# A minibinder against a bacterial nitroreductase

The target is a putative NAD(P)H nitroreductase from bacteria; the sequence shown may be one domain of it.

Target: MDALTLLLQRRSCPALQAPAPEGEHLDLILRAALRVPDFQRLRPYEFIIAEGDGLVRLGVLLEAAAVASGKPPEIVERAPRMPLRAPMVIVVVSRPRPSELVSPFEQRLTAGCAVMAMQMAAQALGYGGIWRSGWPMFDRGLHDALGLGAEDQVVGFLYLGTPARQPGPPPDAEVGRHVRRL

Starting binder: NELDEMIEIIRELIRAVGKGELAGSPEDRKRIYAFLTPALLDVRLAKLAEEKAEEDEGSSSDSSDDQ

The predicted pose of the binder on its target:
Amino acid sequence: MDALTLLLQRRSCPALQAPAPEGEHLDLILRAALRVPDFQRLRPYEFIIAEGDGLVRLGVLLEAAAVASGKPPEIVERAPRMPLRAPMVIVVVSRPRPSELVSPFEQRLTAGCAVMAMQMAAQALGYGGIWRSGWPMFDRGLHDALGLGAEDQVVGFLYLGTPARQPGPPPDAEVGRHVRRL
Amino acid sequence: NELDEMIEIIRELIRAVGKGELAGSPEDRKRIYAFLTPALLDVRLAKLAEEKAEEDEGSSSDSSDDQ
Repeated sequence: MDALTLLLQRRSCPALQAPAPEGEHLDLILRAALRVPDFQRLRPYEFIIAEGDGLVRLGVLLEAAAVASGKPPEIVERAPRMPLRAPMVIVVVSRPRPSELVSPFEQRLTAGCAVMAMQMAAQALGYGGIWRSGWPMFDRGLHDALGLGAEDQVVGFLYLGTPARQPGPPPDAEVGRHVRRL
Repeated sequence: NELDEMIEIIRELIRAVGKGELAGSPEDRKRIYAFLTPALLDVRLAKLAEEKAEEDEGSSSDSSDDQ
């Protein structure tokens, strides 16, 4: 697949099954994350990989956070199963480094670029992925349980695996609706 | 079953920690929370192992158990 086709045909794939990326494929996906724009090369991110029993561990952390924060019963019941929807989940974290030139906001943008880079690299290798978010990204109990500091921020949960179903083509988009000239 | 009851007990303790009912300081609440999550994990792993054993047993005994 050429580079423009990959960029223009990118699709989130929620229907994921084994196998997860491993070996050289996982290495390529992680190395793609390190290519994103990163002013001063701060490396303002961490990637926490959950697979196998690690998916159950992540599910328990989500369940505990949901219970402790008083989420509705339907969210509490779903929480331990959420990571089990894929054979791999990468928790992507923004870890701001001290810098007089690069704000924590810009460093979070770098971490977000890393999520997209990994999803696209996975798709280029024949895998599927979906970047999920929601209440867990903002739960301090979950951050503490993951060993994250006060300035650290989960920017997403990247689910990766083999597509169980191929997602349809991307919808047509009206570029002009999102563009204006000065 | 017994594992489901243990999950609910641990959930109730976690909920109480979240409300501030089990300890007076935020630091103590963090410690209790950090203790309870490995306990929940142990029960969840045991439940998964039990479910896997039941699937294997059910598959191998379909013809005998229905009579």

Structures and outcomes alike were computed from modelled interfaces, and none was measured by experiment.

## Helix 2 beside V60 and P80

The first candidate carried R44→W, a swap on the binder's second helix, and was compared with the starting binder as the reference. The old arginine lay against the target's V60 and P80 and formed a salt bridge with the target's E63. Binding after R44→W was predicted to be better than that of the reference, so W44 was carried forward. The modelled tryptophan kept V60 and P80, added the target's R81, and held E63 through a hydrogen bond instead of a salt bridge. Nearby, the binder's L45 gained contact with the target's D53, and L48 with V56. The likely reason is that a broad aromatic ring covers more of this largely greasy patch than arginine's thin chain, while still offering one polar group to E63.

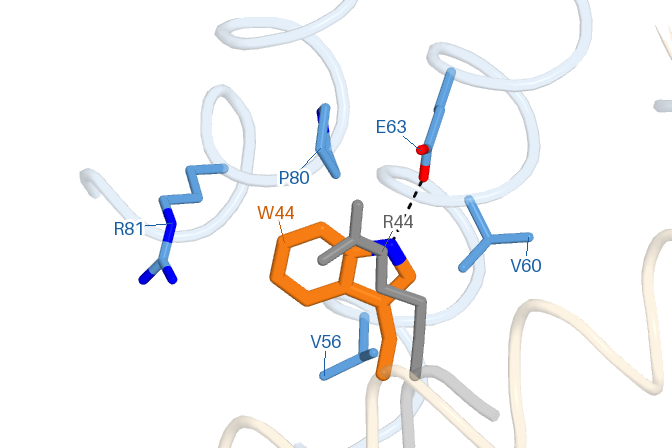
Close-up of R44→W with the target's V56, V60, E63, P80 and R81; the old side chain is gray, the new one orange and the target's residues blue. Only one of the repeated predictions is pictured each time, with dashes for its possible hydrogen bonds; a bond that most other predictions lack is treated as absent in the text.

## Helix 1 near E63, and the loops

The next candidate combined I7→A with D66→E. Binder residue I7, on the first helix, made only slight contact with the target's E63, and D66, in the loop at the far end of the chain, had no lasting contact with the target. Together, I7→A + D66→E were predicted to disfavor complex formation, and the reference stayed as it was. A7 no longer touched the target. The binder's R11 also shifted, now resting against E63 but losing the target's V76 and its salt bridge with E77. Losing greasy bulk at position 7 may have unsettled this stretch of helix, though the pair was not tested separately.

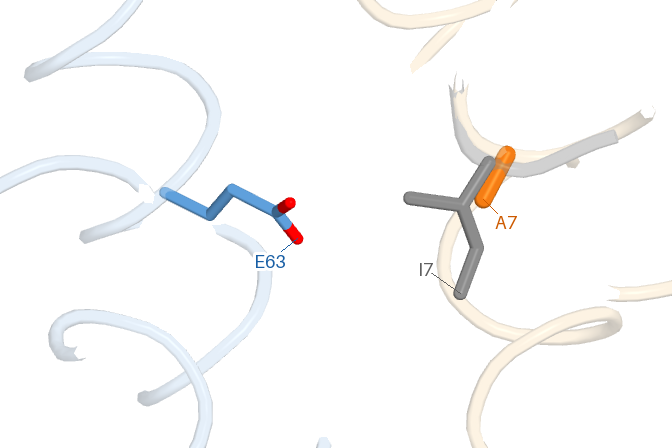
Close-up of I7→A with the target's E63.

T37→V came next, on helix 2. The threonine grazed the target's V60 and A64. The T37→V mutant was expected to bind the target just about as the reference does, and T37 was kept. The valine brushed V60, A64 and also L61, all lightly. Threonine and valine are nearly the same size, which probably explains why so little changed.

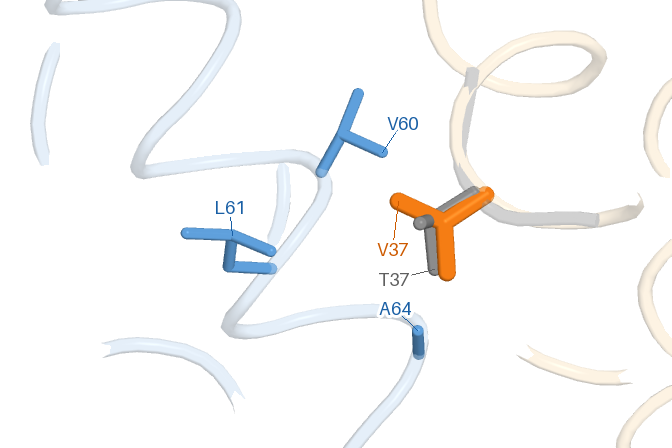
Close-up of T37→V with the target's V60, L61 and A64.

Position 7 was then revisited with I7→Y, again starting from an isoleucine that only skimmed the target's E63. With I7→Y swapped in, the binder was predicted to end up much weaker, and I7 remained. The model could not place this complex reliably, so there are no new contacts to interpret. One plausible reading is that the site has no room for a large ring. Alongside the alanine result, that would suit a side chain of intermediate size.

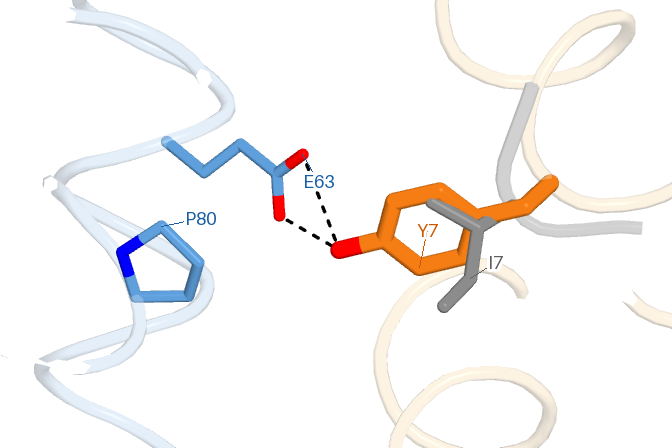
Close-up of I7→Y with the target's E63 and P80.

Q67→G changed the binder's last residue, which sits in a loop and had no steady contact with the target. The forecast for Q67→G was a binder likely on par with the reference, which was left unchanged. The glycine made no steady contact either, so a neutral result is unsurprising.

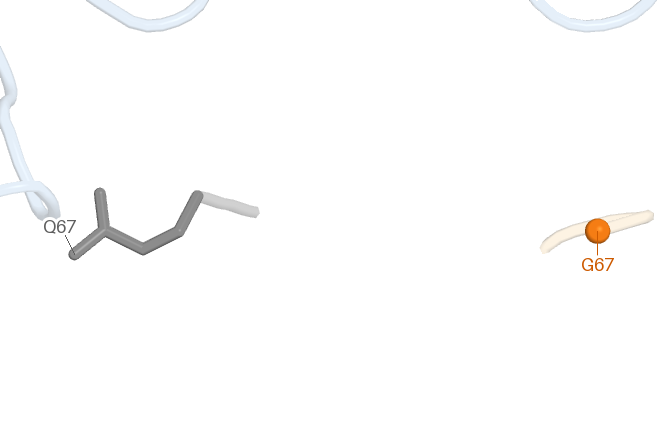
Close-up of Q67→G, with the old binder laid onto the new pose; no target residue is close enough to be drawn.

Another candidate joined G24→A, in the loop between the helices, to Q67→N at the chain's end. Neither original residue held on to the target. Predicted binding after G24→A + Q67→N was about equal to that of the reference, and neither swap was adopted. Both new side chains still lacked steady target contacts, which fits the small effect.

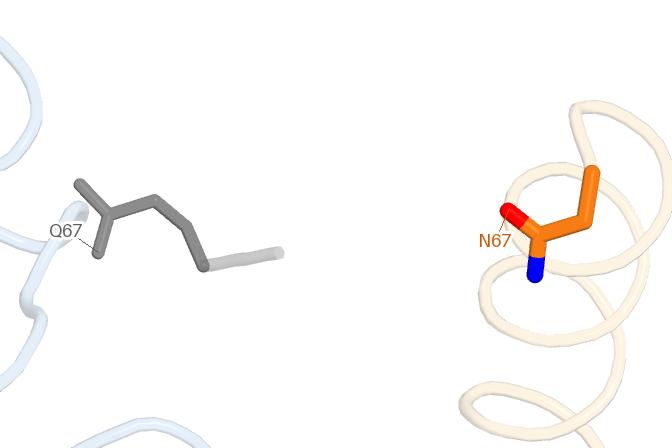
Close-up of Q67→N, with the old binder laid onto the new pose; no target residue is close enough to be drawn.

## The facing sides of both helices

R11→D + L41→F altered both helices at once. R11 formed salt bridges with the target's E63 and E77 and lay along V67 and V76; L41, on helix 2, nestled against the target's V56, R57 and V60. The pair was predicted to disfavor complex formation strongly, and the reference stood. No dependable arrangement of the complex emerged. Putting a negative charge where R11 had faced two acidic residues would be expected to cause repulsion, but the share owed to L41→F cannot be separated out.

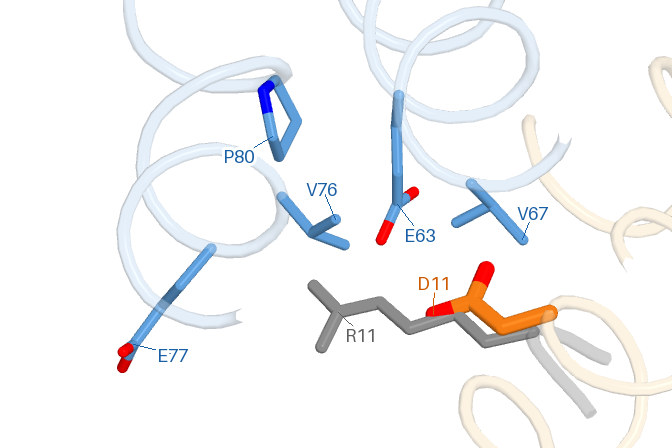
Close-up of R11→D with the target's E63, V67, V76, E77 and P80.

Two helix 2 leucines changed together in L40→Y + L45→T. L40 covered the target's V60 and E63, while L45 sat against D53 and V56. The double mutant was expected to bind the target far less avidly than the reference, so both leucines stayed. The modelled pose was too uncertain to read contacts from. Both swaps introduce a hydroxyl group where a purely greasy side chain had been, a likely drawback beside V56 and V60, although either one could be mainly responsible.

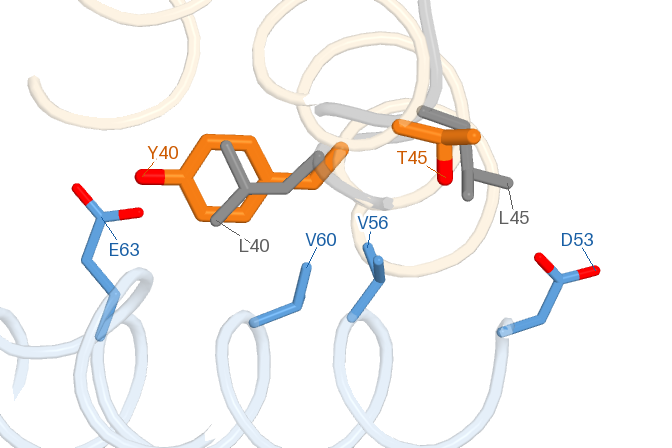
Close-up of L40→Y + L45→T with the target's D53, V56, V60 and E63.

L41→P tested position 41 alone, replacing the leucine that touched the target's V56, R57 and V60. With L41→P in place, the binder was predicted to end up far weaker, and L41 was retained. Again, the complex had no well-defined placement. Proline tends to break or bend a helix when placed within it, so the damage probably reached beyond this one side chain.

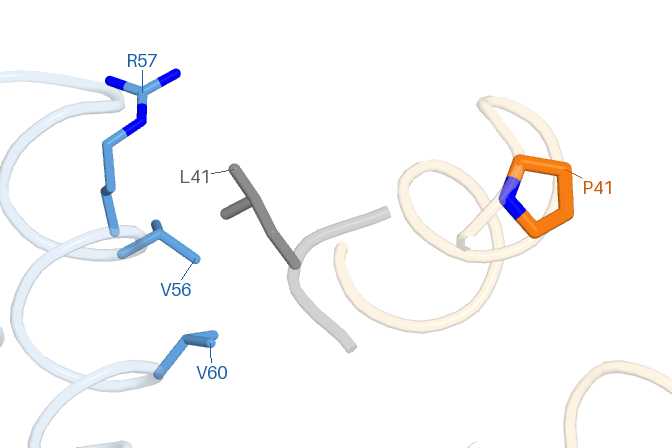
Close-up of L41→P, with the variant laid onto the earlier design's pose, and the target's V56, R57 and V60.

## From E77 across to L84

R11→N + L48→M paired a helix 1 swap with one on helix 2. R11 bridged the target's E63 and E77 and rested on V67 and V76; L48 touched the target's V56 and L84. The prediction for R11→N + L48→M was a binder likely on par with the reference, which did not change. N11 kept V67 and a hydrogen bond to E63 but lost E77 and V76, while M48 kept V56 and lost L84. The remaining polar link to E63 may have helped to offset those losses, though two swaps made together could also mask each other.

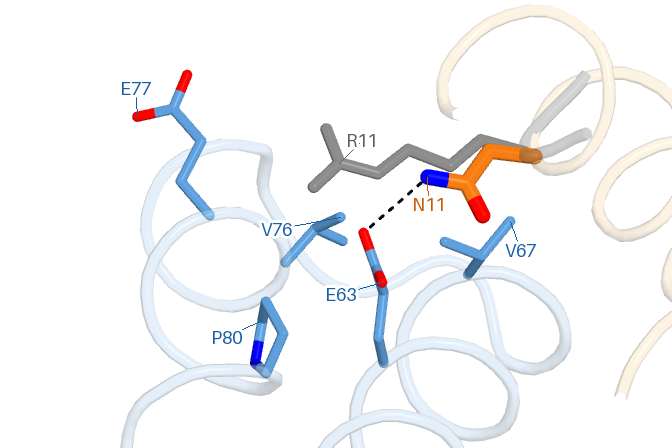
Close-up of R11→N with the target's E63, V67, V76, E77 and P80.

P38→A + S59→G followed, the first within helix 2 and the second in the loop after it. Neither old residue had a steady contact with the target. Binding after P38→A + S59→G was predicted to be better than that of the reference, and both swaps were carried forward with W44. The new residues did not touch the target either, so contacts do not explain the gain. Alanine suits a helix better than proline, which may have steadied helix 2, but the contribution of S59→G was never isolated.

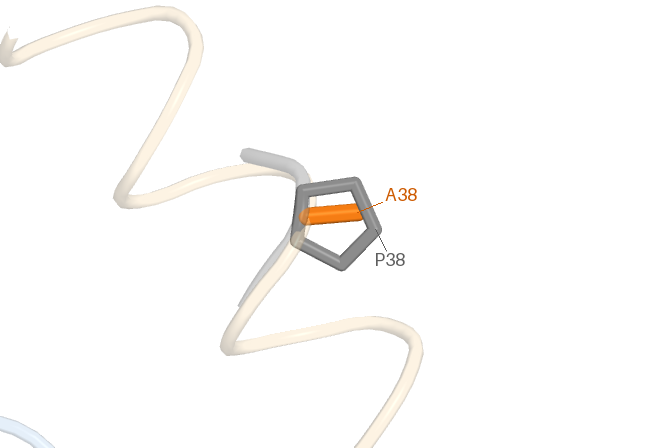
Close-up of P38→A; no target residue is close enough to be drawn.

W44→Y returned to the tryptophan that lay on the target's V60, P80 and R81 and hydrogen-bonded to E63. W44→Y was predicted to disfavor complex formation strongly, and W44 was kept. The tyrosine still reached V60 and E63, including a hydrogen bond to E63, but lost P80 and R81. The binder's L45 also let go of D53, and L48 of L84. The smaller ring probably covers too little of the patch, even with its polar link intact.

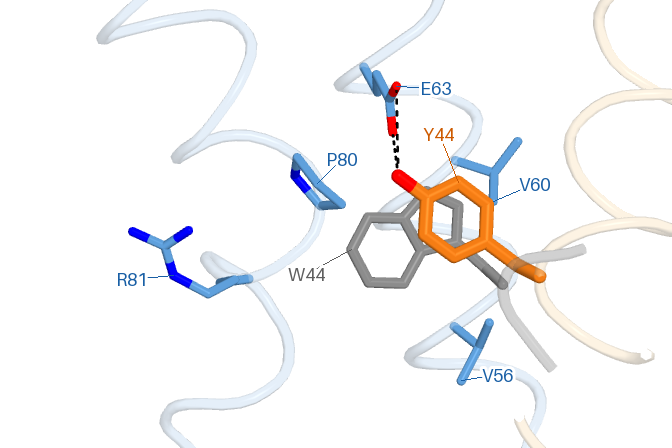
Close-up of W44→Y with the target's V56, V60, E63, P80 and R81.

R11→Y replaced the arginine that paired with the target's E63 and E77 and lay on V67 and V76. The mutant was expected to bind the target much less avidly than the reference, so R11 stayed. Y11 kept both valines and a hydrogen bond to E63, but the E77 salt bridge was gone. Elsewhere, the binder's R15 lost V67 and L41 lost V56. Asparagine had also given up the charge without a predicted penalty, albeit alongside L48→M, so the bulk of tyrosine displacing its neighbors is the likelier problem.

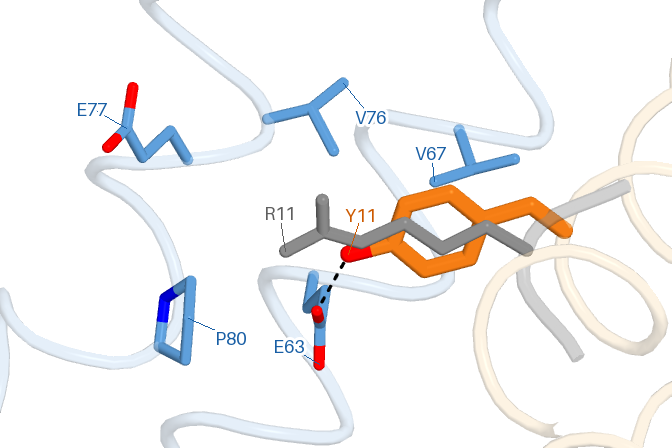
Close-up of R11→Y with the target's E63, V67, V76, E77 and P80.

L48→I concerned the helix 2 leucine resting on the target's V56 and L84. With L48→I, the binder was predicted to end up binding much like the reference, and L48 was kept. The isoleucine made only light contact with V56, R81 and L84. The two side chains have the same size and greasy character, which probably accounts for the tolerance.

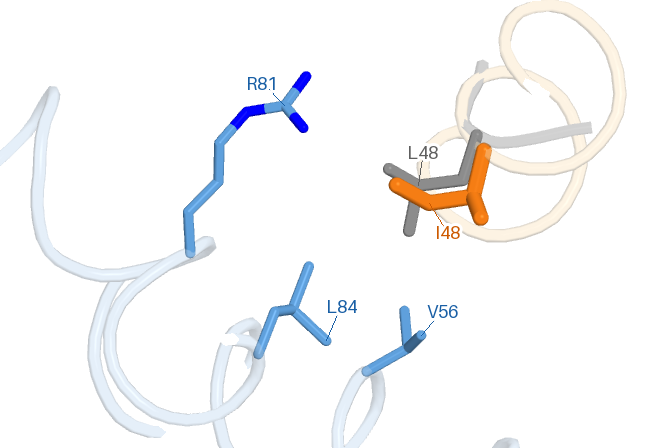
Close-up of L48→I with the target's V56, R81 and L84.

L40→H changed the leucine covering the target's V60 and E63. The forecast for L40→H was a binder likely looser than the reference, which therefore kept L40. H40 held both contacts and even added a hydrogen bond to E63. Contact alone therefore does not explain the loss; a more polar ring may simply suit the surface beside V60 less well than leucine.

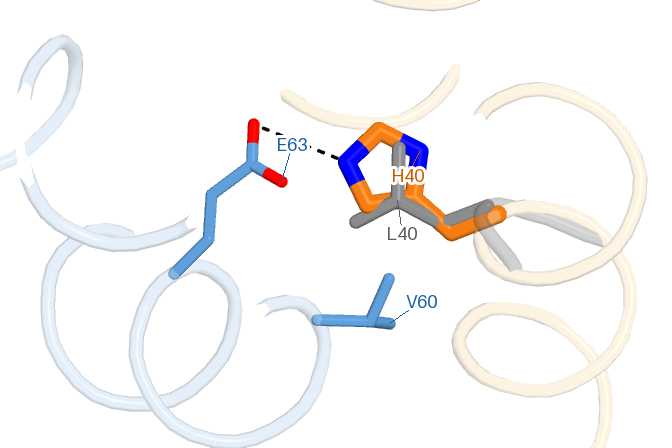
Close-up of L40→H with the target's V60 and E63.

## The assembled interface

The overall best was the starting binder with R44→W, P38→A and S59→G, predicted to bind far better than the start.

Final binder: NELDEMIEIIRELIRAVGKGELAGSPEDRKRIYAFLTAALLDVWLAKLAEEKAEEDEGGSSDSSDDQ

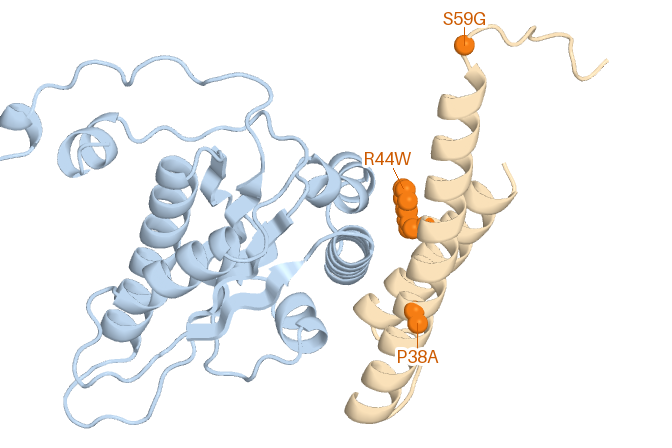
The whole final complex, with the target pale blue, the binder pale orange and the side chains that differ from the start as orange spheres.

## What this target wants from a binder

The predictions favor two helices that lay greasy side chains over the target's V56, V60 and V67, with a few polar groups reaching its charged rim.

At position 44, they favor tryptophan: it spans V60, P80 and R81 while bonding to E63, and neither arginine nor tyrosine was predicted to do as well. Position 40 favors leucine over histidine, even though histidine gains a hydrogen bond. Leucine at 41 should not give way to proline. Leucine at 45 also looks worth keeping, though it was tested only alongside a change at 40. Position 48 is more forgiving: isoleucine was tolerated, and methionine was too when paired with R11→N.

At position 11, arginine answers the acidic E63 and E77. Asparagine may be acceptable, tyrosine is best avoided, and aspartate looks risky, though it was tried only with L41→F. Position 7 favors isoleucine over tyrosine, and probably over alanine.

Away from the contacts, the end of the chain tolerates change, while replacing the proline within helix 2 may help. The final model still places the binder's E8 near the target's E77 and its K47 near R81, pairs of like charge that were never tested by substitution.